The target is the alkaline shock family protein YloU.

Target sequence: MTDSKHAPERPVPTSVLHDIRYADSVARAARSVPGVVRLQPGVVGLLRQFAAQAWERTTGTQAPDTAGVDVHLTADGHARVDVRIVVDINHQAAEVGAAVHHAATQAITDRPVTARVHIVDIDLEPIPARPPT

Starting binder sequence: MSLREQRRRAKAQFRAAWKPVRRALRERFPGGDYSDENGDRVIEAFLRRLFGEDDDEDDDPWVIEELSPRQLYQLFLFFFLQMEEEAEARRAA

The two are predicted to dock like this:
């Protein structure tokens, strides 16, 4: 219908946009698990910064917040997913980890998922007045 | 890594951290009861809070990463304060 009036120097590969969409779905699911205080990225990667800029150039929209989630599509069509979470001290870390794994596996429905969850910190806030959502 | 293996690794990490953490706690909060028995009680409370009562030999698709010395100090302090609050409540009852 309408053509793009921009002339990008290098188009973003379709696989990068799919990875971002998958990571967004996983991140939303993981944040919803009771006991997850936040998702926490490891060392900030240049590829993540590049992918966010490419998403914004290609779609005209702000890149979704996928910090703490990495998705890699393998040659055989699997989605390999790594999720990094901080767990509330008032929740059993093992239960939260299992729930996040289940949520991440359910968040991608159109291909097989192999997910790994990394509990990178325990949040020690005193019994907080922080509202649940 | 299985839940049993993760618990074993965490226990070893906490036990290795106990003596330097105890020294720091004594310097900062000299009135506490930092006996080895209380250190062991705190470590077991950590393990229960993190892993519950179950031992599972099946591999799990999640892992608890190695905690930093600062995180370990804060965890020990948190549980020592919790033990003190529980002891205070018991005396008031």
């Amino acid at each position: 219908m309408t053509d793009s009036k921009h002339a990008p120097e290098r188009p973003v590969p379709t696989s990068v946009l799919h990875d971002i969409r998958y990571a967004d779905s996983v991140a939303r699911a993981a944040r919803s698990v009771p006991g997850v205080v936040r998702l926490q990225p490891g060392v900030v990667g240049l590829l993540r910064q590049f992918a966010a800029q490419a998403w914004e150039r290609t779609t005209g929209t702000q890149a979704p917040d996928t910090a703490g989630v990495d998705v890699h599509l393998t040659a055989d069509g699997h989605a390999r997913v790594d999720v990094r979470i901080v767990v509330d001290i008032n929740h059993q870390a093992a239960e939260v980890g299992a729930a996040v794994h289940h949520a991440a596996t359910q968040a991608i429905t159109d291909r097989p998922v192999t997910a790994r969850v990394h509990i990178v910190d325990i949040d020690l806030e005193p019994i907080p007045a922080r509202p649940p959502t | 890594m299985s839940l049993r293996e993760q618990r074993r690794r965490a226990k070893a990490q906490f036990r290795a951290a106990w003596k330097p953490v105890r020294r720091a706690l004594r310097e900062r909060f000299p009135g506490g009861d930092y006996s080895d028995e209380n250190g062991d009680r705190v470590i077991e409370a950590f393990l229960r809070r993190l892993f519950g009562e179950d031992d599972d030999e099946d591999d799990d698709p999640w892992v608890i990463e190695e905690l930093s010395p600062r995180q370990l100090y804060q965890l020990f302090l948190f549980f020592f304060l919790q033990m003190e609050e529980e002891a205070e409540a018991r005396r008031a009852a």

All structures and binding outcomes here come from computation, not from experiment.

## Variant 1: Gln74→Arg and Phe78→Tyr

Both replacements sit in the binder's third helix, where Gln74 grazes the target's Leu124 and Phe78 rests on the target's Ile89. The pair is favored by the calculation and is carried forward.

Tyr78 keeps the Ile89 contact and adds Leu124, while Arg74 only brushes the target's Leu124 and Ile127. Elsewhere, binder Phe29 meets target Pro131, and binder Leu77 meets Ile127. Wider coverage of these nonpolar loop residues may explain the gain, though neither replacement can be credited alone.

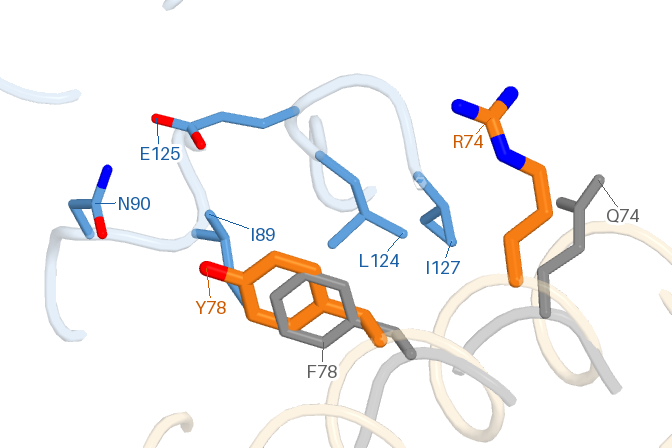
Phe78→Tyr and Gln74→Arg, with old side chains in gray, new ones in orange, and target residues including Ile89, Leu124 and Ile127 in blue. Throughout, dashed lines are the polar contacts of just the one model drawn; some don't hold up in repeat predictions, and the text doesn't count them.

## Variant 2: Leu67→Gly and Arg74→Met

Leu67, in a binder loop, lightly touches the target's Val120 and Asp121, and Arg74 has similarly faint contact with the target's Leu124 and Ile127. The calculation strongly disfavors this variant, so it is dropped.

No reliable bound arrangement emerges, leaving no new contacts to inspect. Glycine may loosen the loop, and methionine removes a charge, but the two effects cannot be separated.

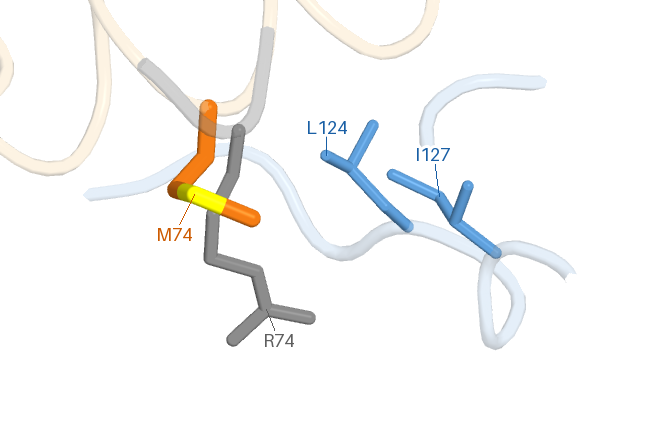
Arg74→Met near target Leu124 and Ile127, with the variant overlaid on the earlier design's pose.

## Variant 3: Arg28→Met and Ile64→Tyr

Arg28, in the binder's first helix, has no lasting contact with the target, whereas Ile64, on the binder's strand, lies against target Ile119. Compared with the best design so far, the variant is heavily disfavored, and neither replacement is kept.

The binder cannot be placed with confidence. Position 64 is the likelier cause, since a bulky tyrosine may not fit where isoleucine meets Ile119, but an effect of Met28 is not excluded.

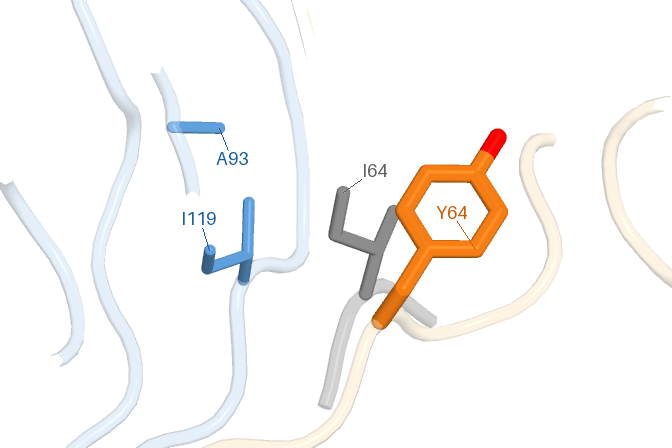
Ile64→Tyr beside the target's Ala93 and Ile119.

## Variant 4: Leu50→Glu and Leu67→Pro

Leu50, in the binder's second helix, sits against target Ile122 and shares a backbone hydrogen bond with target Ala94. The binder's loop residue Leu67 skims target Val120 and Asp121. This pair is disfavored by a wide margin and is discarded.

The modelled complex is too uncertain to read. Glutamate would put a charge against a nonpolar side chain, and proline restricts the loop's backbone, so either could be responsible.

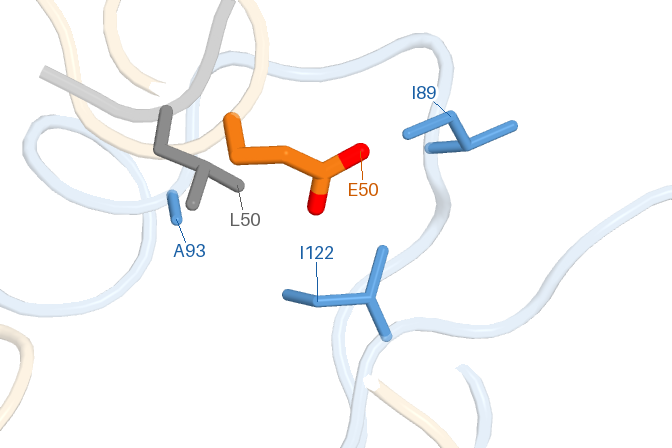
Leu50→Glu among target Ile89, Ala93 and Ile122, with the variant superimposed on the earlier design's pose.

## Variant 5: Arg49→Ile and Ile64→Arg

The binder's Arg49, in the second helix, hydrogen-bonds to the backbone of target Ile89, and its strand residue Ile64 rests on target Ile119. The calculation strongly disfavors the combination, and the best design so far stands.

No dependable pose is found. Isoleucine cannot make a side-chain hydrogen bond, and arginine brings a long, charged group to a hydrophobic contact. Together with variant 3, this suggests that position 64 suits a compact nonpolar residue, although both variants carry a second replacement.

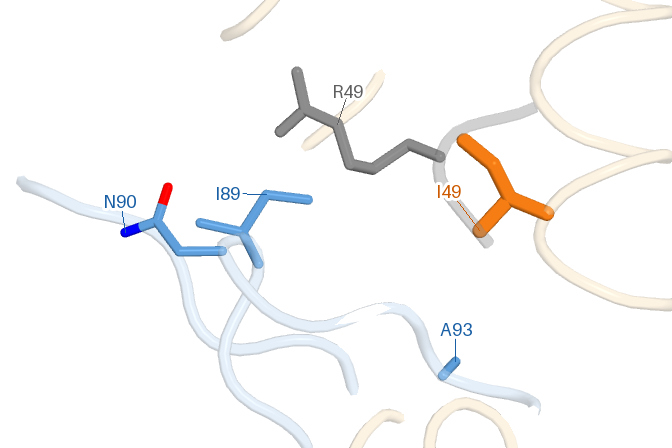
Arg49→Ile near target Ile89, Asn90 and Ala93, with the variant placed on the earlier design's pose.

## Variant 6: Leu50→Ile

This single replacement alters the binder leucine that touches target Ile122 and bonds through its backbone to target Ala94. It is favored by the calculation and joins the best design so far.

Ile50 keeps the backbone bond and now leans on target Ala93 in place of Ile122, while binder Phe29 loses its contact with target Pro131. Isoleucine is just as nonpolar but branches closer to the backbone, which may fit better beside the small Ala93.

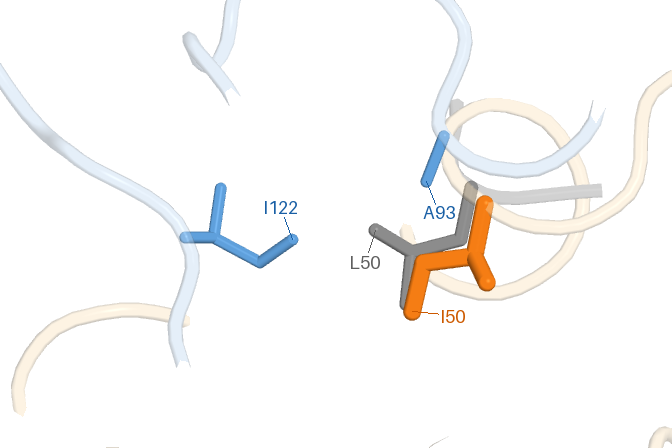
Leu50→Ile next to the target's Ala93 and Ile122.

## Variant 7: Arg49→Gly and Gln71→Phe

Binder Arg49 now hydrogen-bonds to the target backbone at Ile89 and Ala93. Gln71, in the binder's third helix, bonds to the backbone of target Val120 and to target Asp121, which it also lies against. The variant is sharply disfavored and is set aside.

Its position on the target is unresolved. Glycine removes the arginine side chain and tends to weaken helices, while a phenylalanine side chain cannot supply glutamine's hydrogen bonds. Either loss could account for the result.

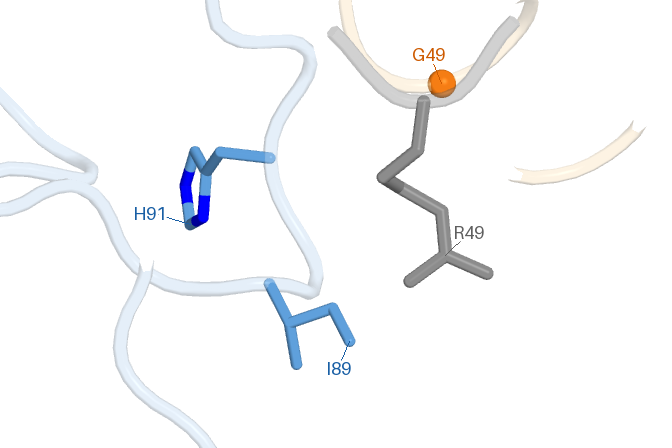
Arg49→Gly beside the target's Ile89 and His91.

## Variant 8: Arg49→Tyr and Phe51→Val

Both positions lie in the binder's second helix, with Arg49 bonded to the target backbone at Ile89 and Ala93, and Phe51 just reaching target Gln92 and Ala94. The calculation disfavors the pair, and it is not kept.

Tyr49 hydrogen-bonds to the backbone of target Asp88 and His91 and nestles among Ile89, His91, Gln92, Ala93 and Ile122. The binder backbone at positions 48 and 49 also bonds to Gln92, while Val51 makes no stable contact. However, the binder's Ile50, Leu77 and Phe79 lose their packing against target Ala93, Ile127 and Ile89, respectively. The local gains may come at the expense of the wider hydrophobic fit.

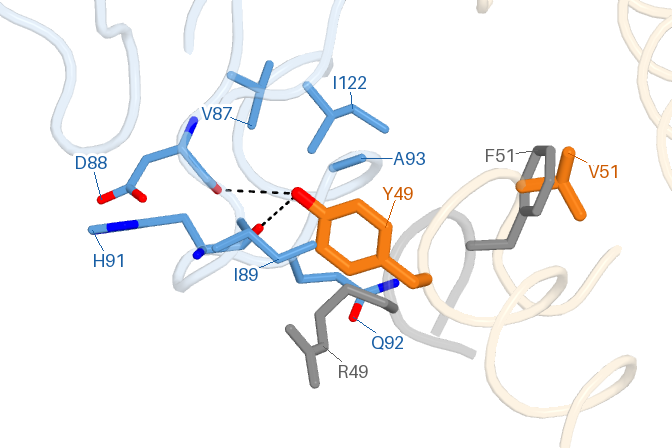
Arg49→Tyr and Phe51→Val with target residues including Asp88, Ile89, His91, Gln92 and Ala93.

## Variant 9: Ala10→Leu and Leu75→Ile

Ala10, in the binder's first helix, makes no consistent target contact, while Leu75, in the third, lies against target Ile122 and Leu124. This variant is favored, and both replacements are carried forward.

Leu10 stays off the interface, Ile75 retains only Leu124, and binder Ile50 picks up Ile122. The nonpolar side chains may share this patch more comfortably, or Leu10 may help the binder's own packing. The variant does not distinguish between these.

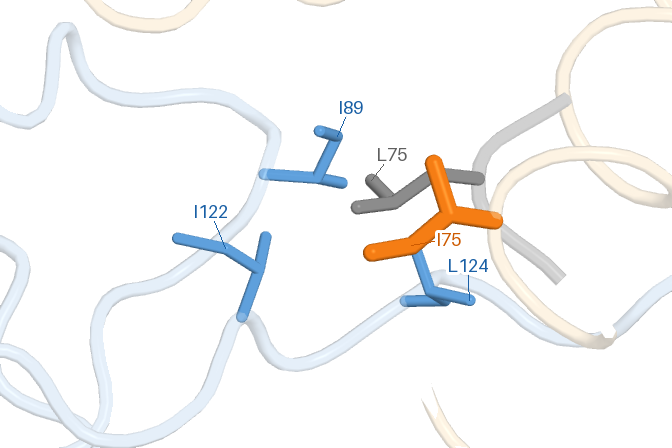
Leu75→Ile near the target's Ile89, Ile122 and Leu124.

## Variant 10: Gly32→Phe

Gly32 lies in a binder loop and has no regular contact with the target. The calculation is essentially indifferent to the replacement, so glycine stays. Phe32 does not engage the target either, which probably explains why so large an increase in size matters so little.

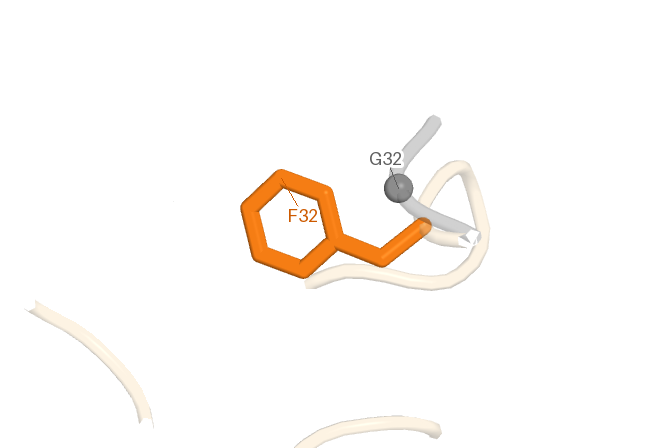
Gly32→Phe, with no target residue close enough to be drawn.

## Variant 11: Val63→Thr and Gln71→Tyr

Val63, on the binder's strand, pairs its backbone with target Val117 and Ile119 and rests its side chain on target His118. Binder Gln71 hydrogen-bonds to target Asp121 and the Val120 backbone. The pair is strongly disfavored by the calculation and is dropped.

Thr63 preserves the strand pairing but loses the His118 contact, and binder Glu65 loses its hydrogen bond to that histidine. Tyr71 still touches and bonds to Asp121 but no longer bonds to Val120. Backbone pairing alone appears insufficient, with the surrounding side chains probably supplying important support.

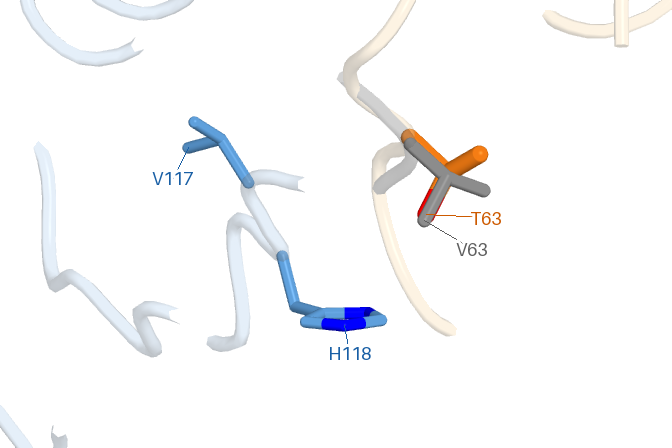
Val63→Thr beside the target's Val117 and His118.

## Variant 12: Glu65→Lys and Leu77→Phe

Glu65, in the loop after the binder's strand, hydrogen-bonds to target His118, lies against His118 and Val120, and pairs its backbone with Ile119. Leu77, in the binder's third helix, touches target Ile127. The calculation disfavors this variant, leaving the best design so far unchanged.

Lys65 keeps the packing and backbone bond but loses the hydrogen bond to His118. Phe77 still meets Ile127, and binder Arg74 gains a salt bridge with target Asp121. Lysine's side chain cannot accept a hydrogen bond as glutamate's does, a plausible cause of the decline, though Phe77 may contribute.

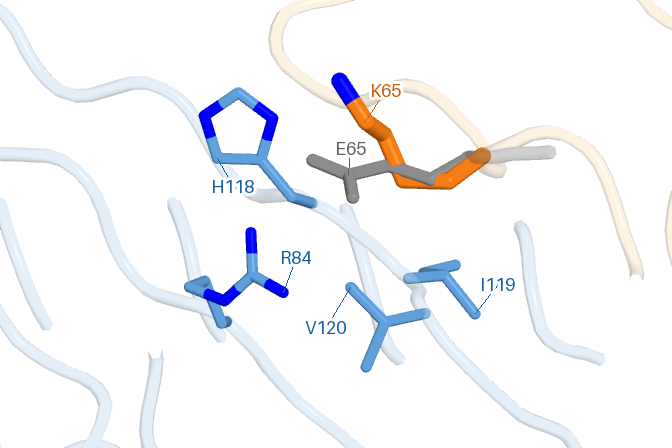
Glu65→Lys with the target's Arg84, His118, Ile119 and Val120.

## Variant 13: Ile50→Leu and Arg74→Trp

Binder Ile50 contacts target Ala93 and Ile122 and forms backbone bonds with Ala93 and Ala94, while binder Arg74 grazes target Leu124. The combination is disfavored, so Ile50 and Arg74 remain.

Both new residues make the same contacts as the old ones. Elsewhere, the backbone of binder Gly52 gains a bond to target Gln92, and binder Val63 slips off target His118. These shifts do not clearly explain the outcome, but it agrees with the preference for isoleucine in variant 6.

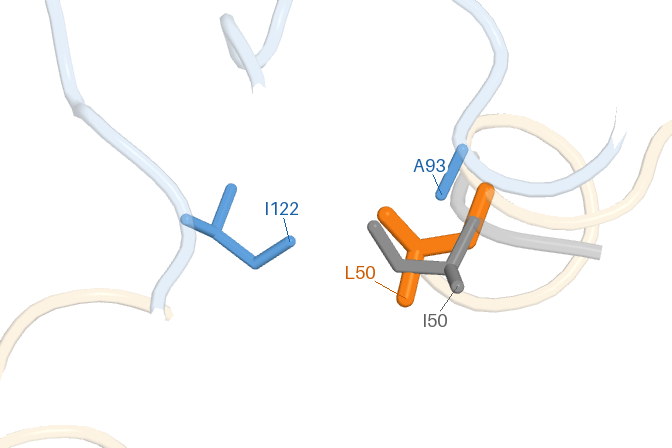
Ile50→Leu next to the target's Ala93 and Ile122.

## Variant 14: Phe51→Leu

Phe51, in the binder's second helix, has only glancing contact with target Gln92 and Ala94. The calculation favors leucine here, and the variant becomes the best design so far.

Leu51 merely brushes Gln92. Binder Arg49 loses its hydrogen bond to target Ile89, and binder Val63 its packing on target His118, so neither interaction seems essential. The contacts do not explain the gain; leucine may simply fit better within the binder.

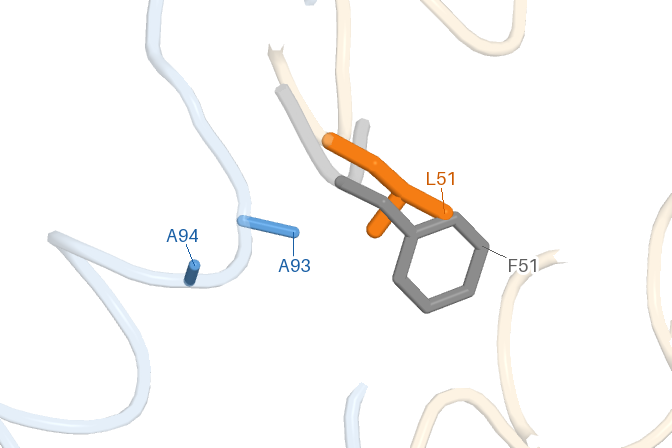
Phe51→Leu near the target's Ala93 and Ala94.

## Variant 15: Gly32→Phe and Pro69→Ala

Neither the binder's loop residue Gly32 nor Pro69, in its third helix, holds a contact with the target. The variant is neither favored nor disfavored, and it is not adopted.

The new residues also stay clear of the target. Binder Leu77 loses its contact with target Ile127 at no evident cost, suggesting that this contact contributes little.

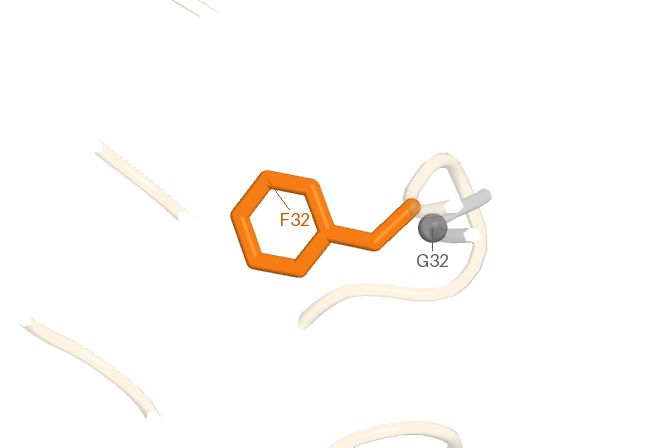
Gly32→Phe, with no target residue near enough to appear.

## Variant 16: Leu77→Glu

Leu77, in the binder's third helix, rests on target Ile127. The calculation rates the replacement about level with the best design so far, and leucine is retained.

Glu77 makes no lasting target contact. The position probably lies at the rim of the interface, where a charged side chain can face water and the lost packing matters little.

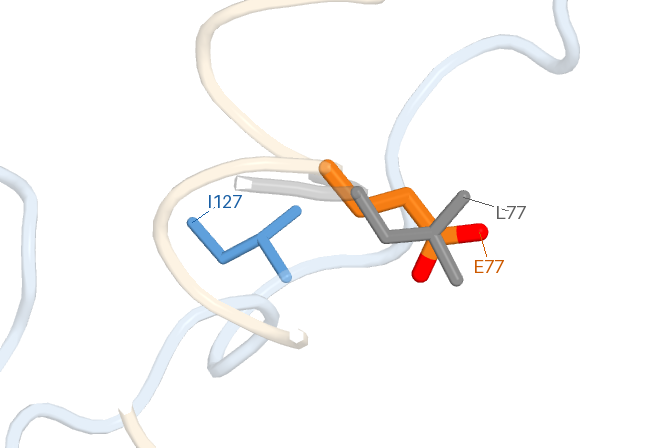
Leu77→Glu beside the target's Ile127.

## Variant 17: Glu85→Arg

Glu85, farther along the binder's third helix, only just reaches target Pro128. Reversing its charge leaves the computed outcome about the same, so the replacement is not kept.

Arg85 lies more fully against Pro128. This peripheral contact apparently adds little, and neither charge is clearly preferred.

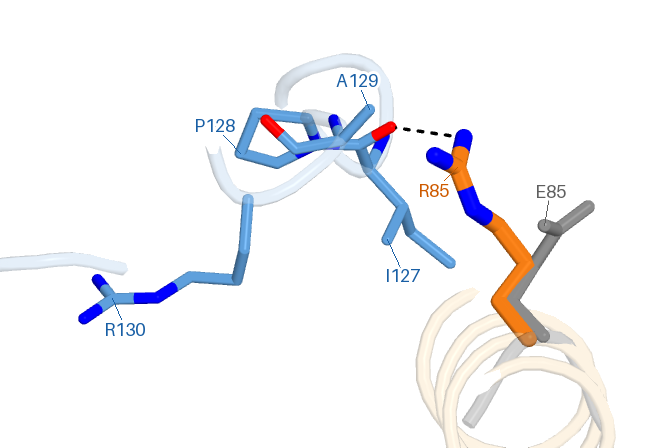
Glu85→Arg near the target's Ile127, Pro128, Ala129 and Arg130.

## The resulting design

The best design overall is variant 14, which carries Ala10→Leu, Leu50→Ile, Phe51→Leu, Gln74→Arg, Leu75→Ile and Phe78→Tyr. The calculation strongly favors it over the starting binder, and its interface is predicted with confidence.

Final binder sequence: MSLREQRRRLKAQFRAAWKPVRRALRERFPGGDYSDENGDRVIEAFLRRILGEDDDEDDDPWVIEELSPRQLYRIFLYFFLQMEEEAEARRAA

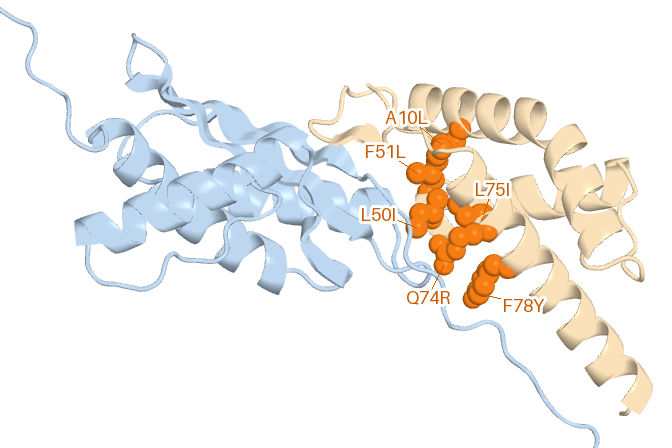
The whole final complex, with the target in pale blue, the binder in pale orange, and side chains that differ from the start as orange spheres.

## What the target wants from a binder

The predictions favor a binder whose backbone at positions 61, 63 and 65 pairs with the target strand at Val117 and Ile119. Nonpolar side chains surround this pairing: binder Pro61 meets target His101, Trp62 covers target Ala94, Gly97, Val117 and Ile119, and Ile64 also rests on Ile119. Pro61 and Trp62 are never varied, so their importance is inferred from the structure alone. Nearby, the favored designs keep two polar side chains, Glu65 to bond with target His118 and Gln71 to bond with both target Asp121 and the Val120 backbone.

The predictions also favor hydrophobic cover for the target's Ile89, Ala93, Ile122 and Leu124, supplied by the binder's Phe46, Ile50, Ile75, Tyr78 and Phe79, with Arg49 also lying against Ile89. Isoleucine at 50 and leucine at 51 have the clearest support, since each is favored as a single replacement. The other retained replacements are supported only in pairs.

The calculation disfavors every variant that replaces binder Arg49, Leu67 or Gln71, as well as those with glutamate at 50, threonine at 63, tyrosine or arginine at 64, lysine at 65, or methionine or tryptophan at 74. These are sensible to avoid, though each is seen only alongside another replacement. Binder positions 32, 69 and 85 tolerate the replacements tried, as does 77 with glutamate, but offer no predicted gain. Extra contacts alone do not ensure better predicted binding, particularly when existing packing or hydrogen bonds are lost in exchange.